The target is PTS lactose/cellobiose transporter subunit IIA from Metabacillus.

Target sequence: MVQEKRRIKIVQDLELIPFQIISEVGAARSSFMEALMHGRKGEYAEAKEKVLEAQAYLSAGHKVHAGLVQKEAAGEEVKVTLLMVHAEDLMITTETMGEMVKEMIHMYKEFRRS

Starting antibody Fv, with VH and VL each numbered sequentially: VH: QVQLQESGPGLVAPSQSLSITCTVSGFSLTSYDVNWVRQPPGKGLEWLGMIGEDGAASYNSALKSRLSISKDNSKSQVFLKMNSLHTDDTARYYCARDFRGSLDYWGQGTTVTVSS VL: DIVLTQSPASLSASVGETVTITCRASGNVFSNLAWYQQKQGKSPQLLVYYADNLLDGVPSRFSGSGSGTQYSLKINSLQPDDFGSYYCQHNYLLLATFGGGTKLEIK

Predicted structure:
Amino acid sequence: MVQEKRRIKIVQDLELIPFQIISEVGAARSSFMEALMHGRKGEYAEAKEKVLEAQAYLSAGHKVHAGLVQKEAAGEEVKVTLLMVHAEDLMITTETMGEMVKEMIHMYKEFRRS
Amino acid sequence: QVQLQESGPGLVAPSQSLSITCTVSGFSLTSYDVNWVRQPPGKGLEWLGMIGEDGAASYNSALKSRLSISKDNSKSQVFLKMNSLHTDDTARYYCARDFRGSLDYWGQGTTVTVSS
Amino acid sequence: DIVLTQSPASLSASVGETVTITCRASGNVFSNLAWYQQKQGKSPQLLVYYADNLLDGVPSRFSGSGSGTQYSLKINSLQPDDFGSYYCQHNYLLLATFGGGTKLEIK
């Protein structure tokens, strides 16, 4: 069983929340690109490990985001800034990127003779 | 070795409150989230909620008004409280360790019967 | 909330057969989907996480696949020990939901 490699420290300051999300999502995007590099080289076990690492970073970003959603649901005013919109966009586009990376690795496997 | 064990009251009257304790060993509550799941007799699994390593809890939206999840990291215990019980809250209640959003170790479960 | 619809709800099969159980999500869960086995009278056990990653110790005749809103669990060459109930579960956005379950019975 693969044990979780990373625990996330959830920031409490609302001004820092978008930066934390962007940081976690950025790490996920980097890991997805590393997975593609491994897939291109035929290193499929390493590619799978990097996909799981990227998913762990995405999960950390979602935990930070969930804290904000909980504050809003509790009646706290949460200001929507352009930076927050950017953080949300990065989160969703990275989820889509992950699905595409998984398919591209699968395609590398299918197009190469083993 | 990772273990979880639930301890609950067995039989509870309607309109009363349910309290169940999950005692964990082989891992730290500061490193892993723990989830609660129940299963009524002959029925499927229903997620109740979870508590994160940081102490923040999330709940099933349909049950949120009646649920409270808390923990004591030093005692390796997670607590589930459910208020205003109905007979259809009769179920086996499980706690389970969270591994990347999936539940890799489960307790044996404890049966709670809500009956007058 | 994302709803998971499993099919079939029940299935009869013989030892040695190959079966496929499907799980459809009402919205994209981006591979944040797990599969569990529950044998009669026992706690559920994790089989597959993140859609297609088999938990160590689970026999290789089990496999998960899918993406987006459509996911499957395949069991090749059924063994007597494989009969029981199977559940899918998503955990996207730190909210979890189980599918309704699939009861796999011996024919």
């Amino acid at each position: 069983m693969v044990q979780e490699k990373r625990r996330i420290k959830i920031v409490q300051d609302l001004e820092l929340i978008p930066f934390q999300i962007i940081s976690e999502v950025g790490a996920a995007r980097s890991s997805f690109m590393e997975a593609l590099m491994h897939g291109r080289k035929g290193e499929y076990a390493e590619a799978k490990e990097k996909v799981l690492e990227a998913q762990a970073y995405l999960s950390a970003g979602h935990k930070v985001h969930a804290g904000l959603v909980q504050k809003e649901a509790a009646g706290e005013e949460v200001k929507v800034t352009l930076l927050m919109v950017h953080a949300e966009d990065l989160m969703i586009t990275t989820e889509t990127m992950g699905e595409m990376v998984k398919e591209m690795i699968h395609m590398y496997k299918e197009f190469r003779r083993s | 070795q990772v273990q979880l064990q639930e301890s609950g009251p067995g039989l509870v009257a309607p309109s009363q409150s349910l309290s169940i304790t999950c005692t964990v060993s082989g891992f730290s509550l500061t490193s892993y989230d723990v989830n609660w799941v129940r299963q009524p007799p002959g029925k499927g699994l229903e997620w109740l909620g979870m508590i994160g390593e940081d102490g923040a809890a999330s709940y099933n939206s349909a049950l949120k008004s009646r649920l409270s999840i808390s923990k004591d990291n030093s005692k390796s215990q997670v607590f589930l409280k459910m208020n205003s019980l109905h007979t259809d809250d009769t179920a086996r209640y499980y706690c389970a360790r969270d591994f990347r959003g999936s539940l890799d170790y489960w307790g044996q479960g404890t049966t709670v019967t809500v009956s007058s | 909330d994302i709803v998971l619809t499993q099919s079939p709800a029940s299935l009869s099969a013989s030892v040695g057969e190959t079966v496929t159980i499907t799980c459809r999500a009402s919205g994209n869960v981006f591979s944040n989907l797990a599969w569990y086995q529950q044998k009669q009278g026992k706690s559920p056990q994790l089989l597959v996480y993140y859609a297609d990653n088999l938990l160590d110790g689970v026999p290789s005749r089990f496999s998960g696949s899918g993406s987006g809103t459509q996911y499957s669990l395949k069991i090749n060459s059924l063994q007597p020990d494989d009969f029981g109930s199977y559940y899918c579960q998503h955990n996207y956005l730190l909210l979890a939901t189980f599918g309704g379950g699939t009861k796999l019975e011996i024919k």

All structures and outcomes here are computed predictions rather than measurements.

## Trial 1: Three polar side chains

Problem: Could VH D54N + VH S58N + VL S31T boost affinity for the target?

Solution: Yes, binding is predicted to improve, and this variant becomes the template, the design that later changes build on. VH S58 only grazes target Q70, whereas the longer asparagine hydrogen-bonds to it. VL S31T gives up hydrogen bonds to target E99, and VH 54 has no steady contact either way. The new bond may help, but the three changes cannot be separated.

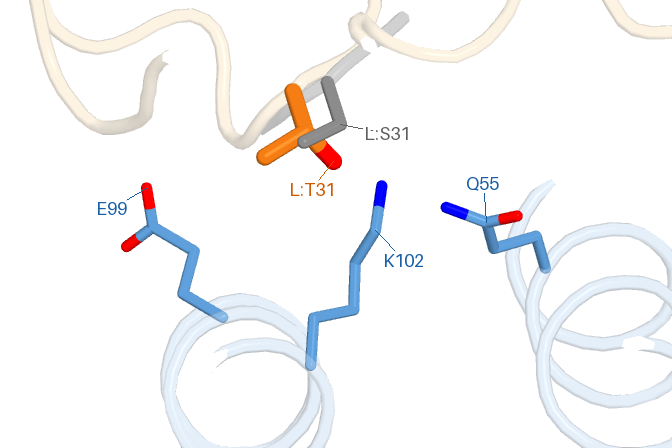
VL S31T near target Q55, E99 and K102, with the old side chain gray, the new one orange and target residues blue. Throughout, dashed lines are the polar contacts of just the one model drawn; some don't hold up in repeat predictions, and the text doesn't count them.

## Trial 2: VH 53 and VL 92

Problem: How would binding shift with VH E53Y + VL Y92K?

Solution: It is expected to weaken, so the template stays. VL K92 keeps the tyrosine's packing against target E95 and adds a salt bridge. However, VH Y53 loses the glutamate's salt bridge to target K63, and VH N58 lets go of target Q70. The new charge pair apparently fails to cover the losses.

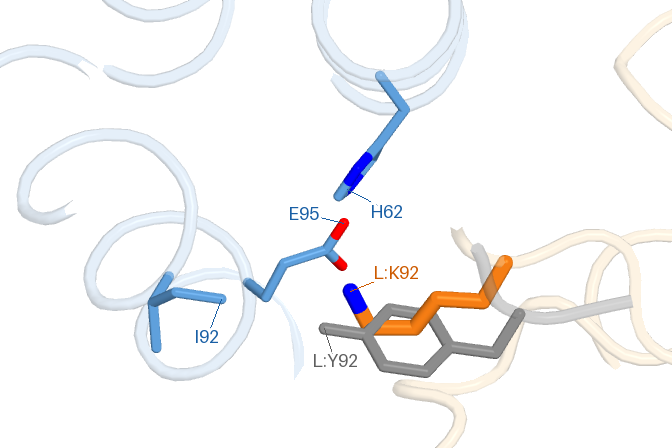
VL Y92K with target H62, I92 and E95.

## Trial 3: Glycine in CDR-L2

Problem: How does the VL D52G variant bind compared with the template?

Solution: It is predicted to bind far more weakly and is dropped. VL D52 forms a salt bridge with target K102, while the glycine variant has no reliable pose. Losing the charge pair is a plausible cause, though glycine may also loosen the loop.

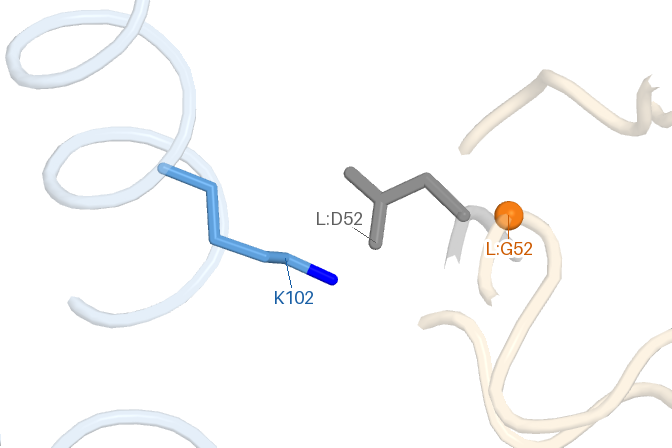
VL D52G beside target K102.

## Trial 4: CDR-H1 and CDR-L3

Problem: Does VH S31G + VH D33I + VL Y92S weaken binding?

Solution: Yes, the prediction is much worse, and the template stands. VH S31 has no steady contact, but VH D33 pairs with target K63 and VL Y92 packs against target E95. Isoleucine cannot form a salt bridge, and serine offers little packing surface. With no dependable pose for the variant, either loss remains a suspect.

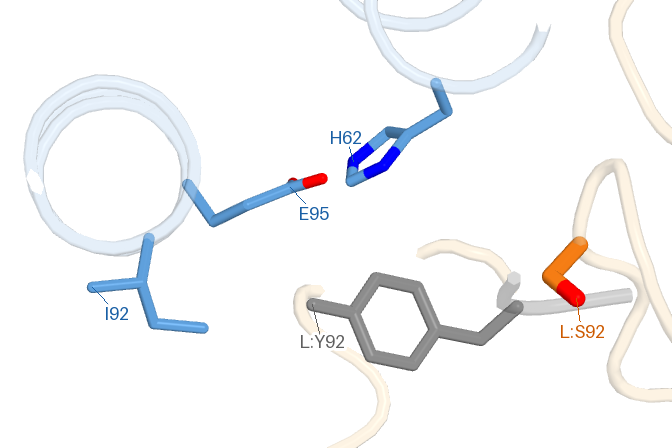
VL Y92S with target H62, I92 and E95, the variant laid onto the earlier design's pose.

## Trial 5: Leucine in CDR-H2

Problem: Could VH G52L boost affinity?

Solution: Yes, it is predicted to, and the leucine joins the template. Neither residue touches the target steadily, so contacts do not explain the gain. Replacing a flexible glycine might steady the loop.

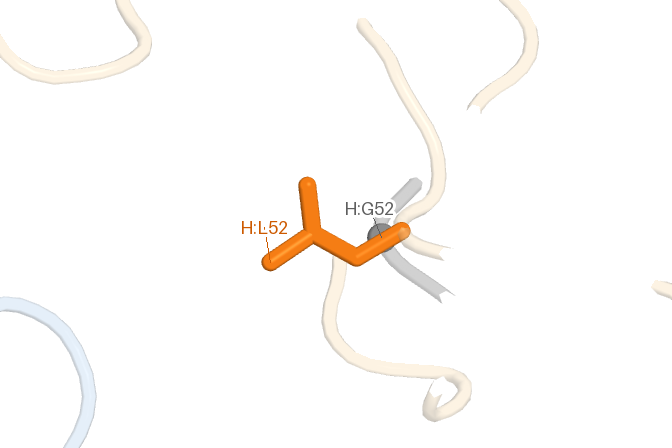
VH G52L, with no target residue close enough to draw.

## Trial 6: Serine in CDR-L2

Problem: What would VL Y50S do to binding?

Solution: Modelled binding weakens greatly, so the tyrosine stays. VL Y50 packs against target L52 and Q55. Serine keeps a backbone hydrogen bond with target K102 and adds a hydrogen bond to Q55, but loses the packing. The ring's broad surface seems worth more here than an extra polar contact.

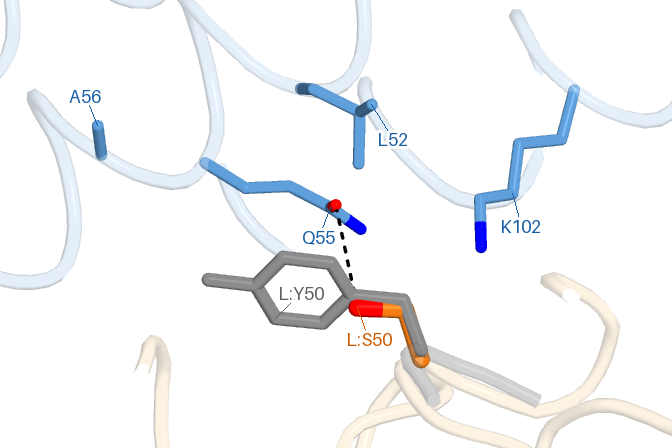
VL Y50S with target L52, Q55, A56 and K102.

## Trial 7: VH 53 and VL 32

Problem: How does VH E53Q + VL N32K compare with the template?

Solution: Predicted binding is about the same, and neither change is kept. Neutral VH Q53 only brushes target K63, forfeiting the glutamate's salt bridge. VL K32 forms one with target E95, which the asparagine hardly reached. These effects may cancel, although several neighboring contacts also change.

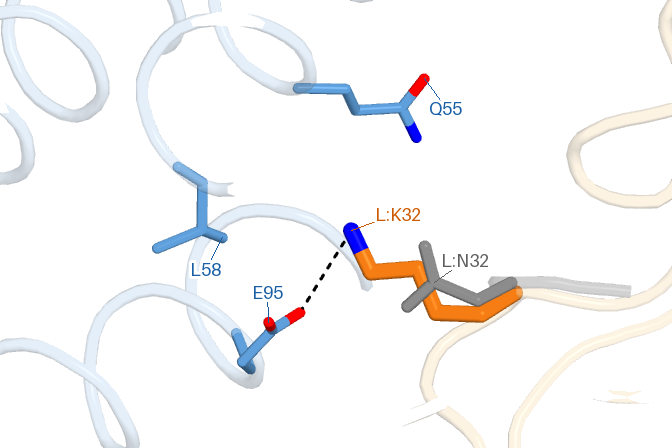
VL N32K with target Q55, L58 and E95.

## Trial 8: Across three loops

Problem: Does VH D33E + VL T31L + VL L94I weaken binding?

Solution: Yes, it is expected to, and the template is unchanged. VH E33 preserves the salt bridge to target K63. VL L31 packs on target E99 and K102, which threonine only skimmed, and VL I94 extends the leucine's packing from target K63 to H62 and A66. VL L93 loses target H62, but the contacts offer no clear explanation: a fuller interface need not be a better one.

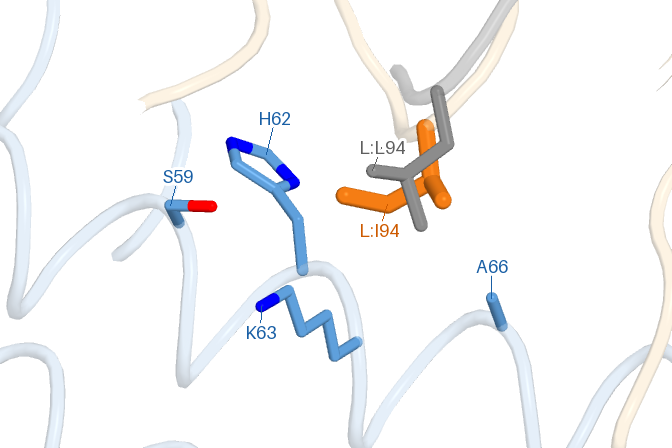
VL L94I with target S59, H62, K63 and A66.

## Trial 9: CDR-H2 and the VL framework

Problem: Could VH N58Y + VL Y49R boost affinity?

Solution: No, predicted binding falls sharply, and both are discarded. VH 58 trades its hydrogen bond to target Q70 for one to the backbone of A66, and packs on both residues. VL Y49 lightly touches target L52, while arginine makes no steady contact. VH R100 also slips off that leucine. Disturbing this hydrophobic spot may be costly, but neither change is tested alone.

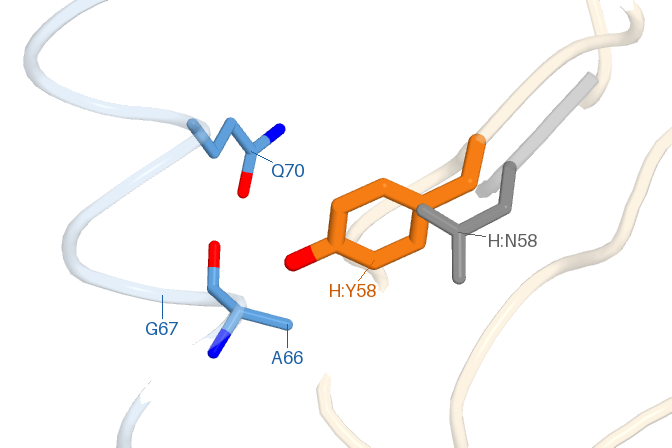
VH N58Y with target A66, G67 and Q70.

## Trial 10: VL 52 and VL 94

Problem: How would binding shift with VL D52E + VL L94W?

Solution: It is predicted to become far weaker, so the template holds. The antibody adopts a different pose. VL W94 lies against target A47, K48, V51 and I105, away from the leucine's partner K63, and VL E52 lacks the aspartate's salt bridge to target K102. Tryptophan may be too bulky for the original site, or the longer acid may fit poorly.

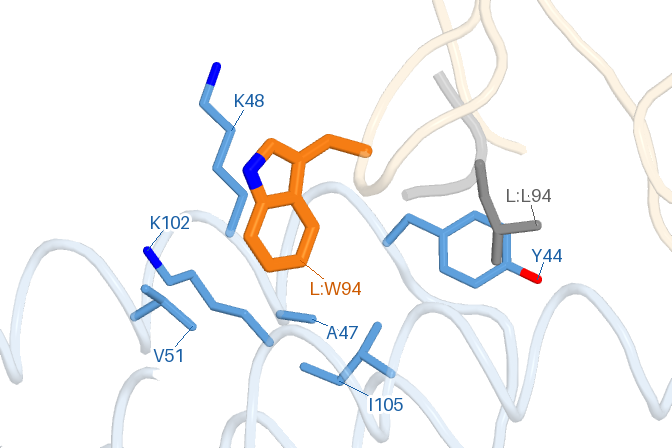
VL L94W with target Y44, A47, K48, V51, K102 and I105, the old binder laid onto the new pose.

## Trial 11: Three VL aromatics

Problem: How does VL F30L + VL Y50M + VL Y92F compare with the template?

Solution: It is expected to bind much more weakly and is set aside. In the template, VL F30 covers target I92, E95, T96 and E99, VL Y50 rests on L52 and Q55, and VL Y92 meets E95. The variant yields no trustworthy pose. Losing the VL Y50 ring would fit trial 6, though the other changes may contribute.

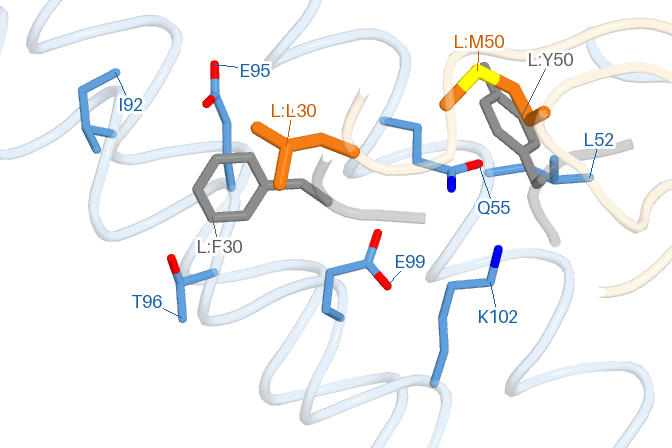
VL F30L and VL Y50M with target L52, Q55, I92, E95, T96, E99 and K102.

## Trial 12: CDR-L1 and CDR-L3

Problem: Does VL F30M + VL L94G weaken binding?

Solution: No, it is predicted to strengthen it, and this becomes the template. VL M30 retains only target E99 from the phenylalanine's patch, and VL G94 gives up the leucine's packing on target K63. The pose shifts: VH M50 now packs on K63, and VH N58 exchanges target Q70 for the backbones of K63 and G67. Trimming VL may let VH settle better against this helix, although the credit belongs to the pair.

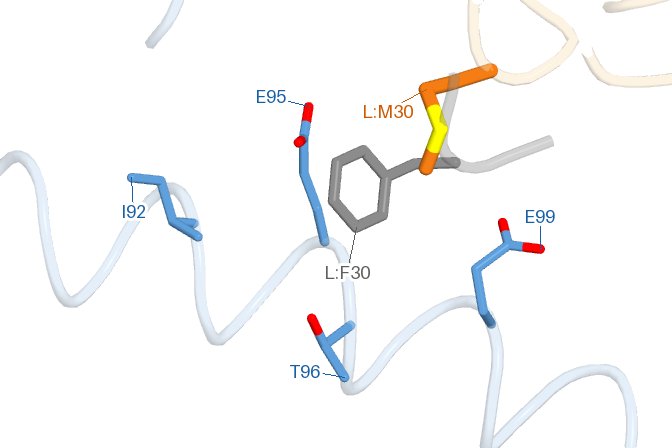
VL F30M with target I92, E95, T96 and E99.

## Trial 13: Phenylalanine in CDR-H2

Problem: Could VH L52F boost affinity?

Solution: No, it is predicted to reduce binding severely, so leucine stays. In the shifted template, VH L52 packs on target K63 and V64. The phenylalanine variant has no convincing pose, suggesting that a rigid ring fits badly where a branched side chain sits well.

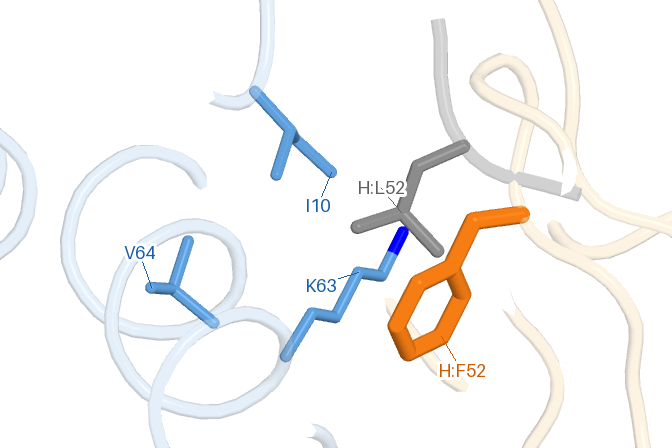
VH L52F with target I10, K63 and V64.

## Trial 14: Glutamate in CDR-L1

Problem: How would binding respond to VL T31E?

Solution: Computed binding hardly moves, and threonine is retained. VL T31 now hydrogen-bonds to target Q55. Glutamate instead forms a salt bridge with target K102 but sits near the like-charged E99, so attraction and repulsion may balance.

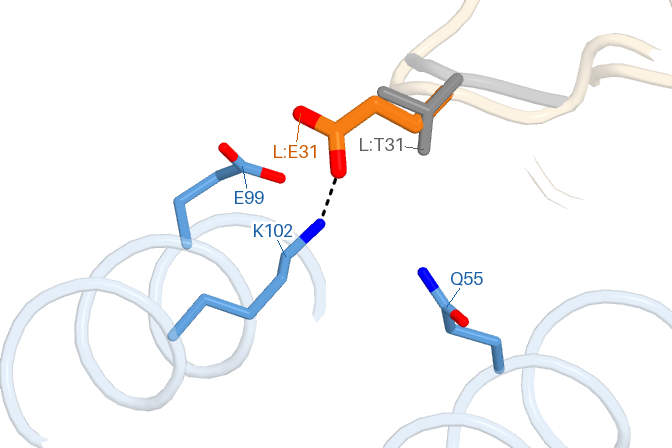
VL T31E with target Q55, E99 and K102.

## Trial 15: Serine in the VL framework

Problem: How does the VL Y49S variant bind compared with the template?

Solution: Predicted binding is roughly equal, and the template is kept. The tyrosine only grazes target L52, and serine has no steady contact. Despite a few altered contacts nearby, this ring appears dispensable, unlike that of VL Y50.

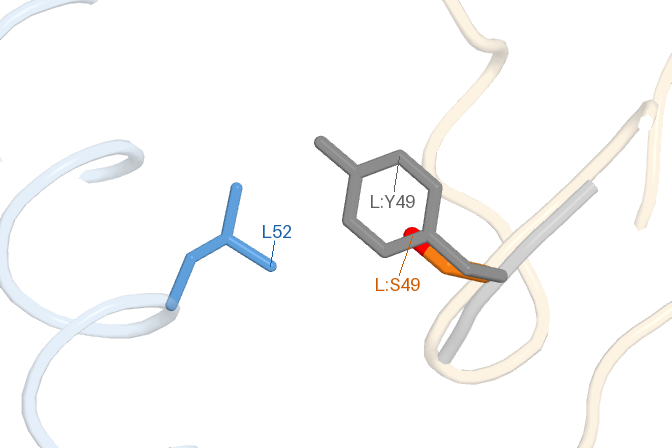
VL Y49S beside target L52.

## What the target wants

The best design comes from trial 12 and carries VH G52L + VH D54N + VH S58N + VL F30M + VL S31T + VL L94G. It is predicted to bind far better than the start, with moderate confidence in the modelled interface.

Final sequence: VH: QVQLQESGPGLVAPSQSLSITCTVSGFSLTSYDVNWVRQPPGKGLEWLGMILENGAANYNSALKSRLSISKDNSKSQVFLKMNSLHTDDTARYYCARDFRGSLDYWGQGTTVTVSS VL: DIVLTQSPASLSASVGETVTITCRASGNVMTNLAWYQQKQGKSPQLLVYYADNLLDGVPSRFSGSGSGTQYSLKINSLQPDDFGSYYCQHNYLGLATFGGGTKLEIK

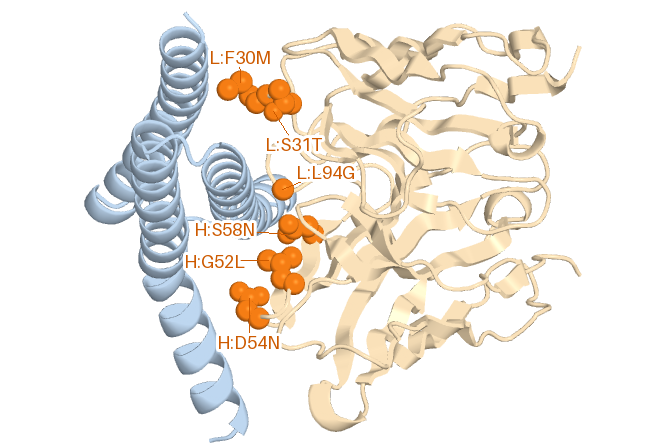
The final complex, with the target pale blue, the binder pale orange and side chains that differ from the start as orange spheres.

The predictions favor surrounding target K63 with acids and flexible hydrophobic side chains. VH D33 and D98 form salt bridges with it, while VH M50 and L52 pack against it. Asparagines supply hydrogen bonds nearby, from VH N58 to the target backbone at K63 and G67, and from VH N54 to target Q20.

Target L52 and Q55 form a second center. They favor a tyrosine at VL 50, supported by VL N53 and by VH R100, which also pairs with target E49. Along another helix, VL Y92 meets target E95 and VL M30 meets target E99. Aspartate remains the safest choice at VL 52, although its salt bridge to target K102 is not among the final contacts. Glycine suits VL 94, at least alongside VL M30.

The predictions argue against shrinking VL Y50, putting glycine at VL 52 or placing phenylalanine at VH 52. Tryptophan at VL 94 and the loss of the acid at VH 33 are also suspect, though tested only in combination. New salt bridges bring no net gain in these trials, where each comes with a lost contact or a like charge nearby.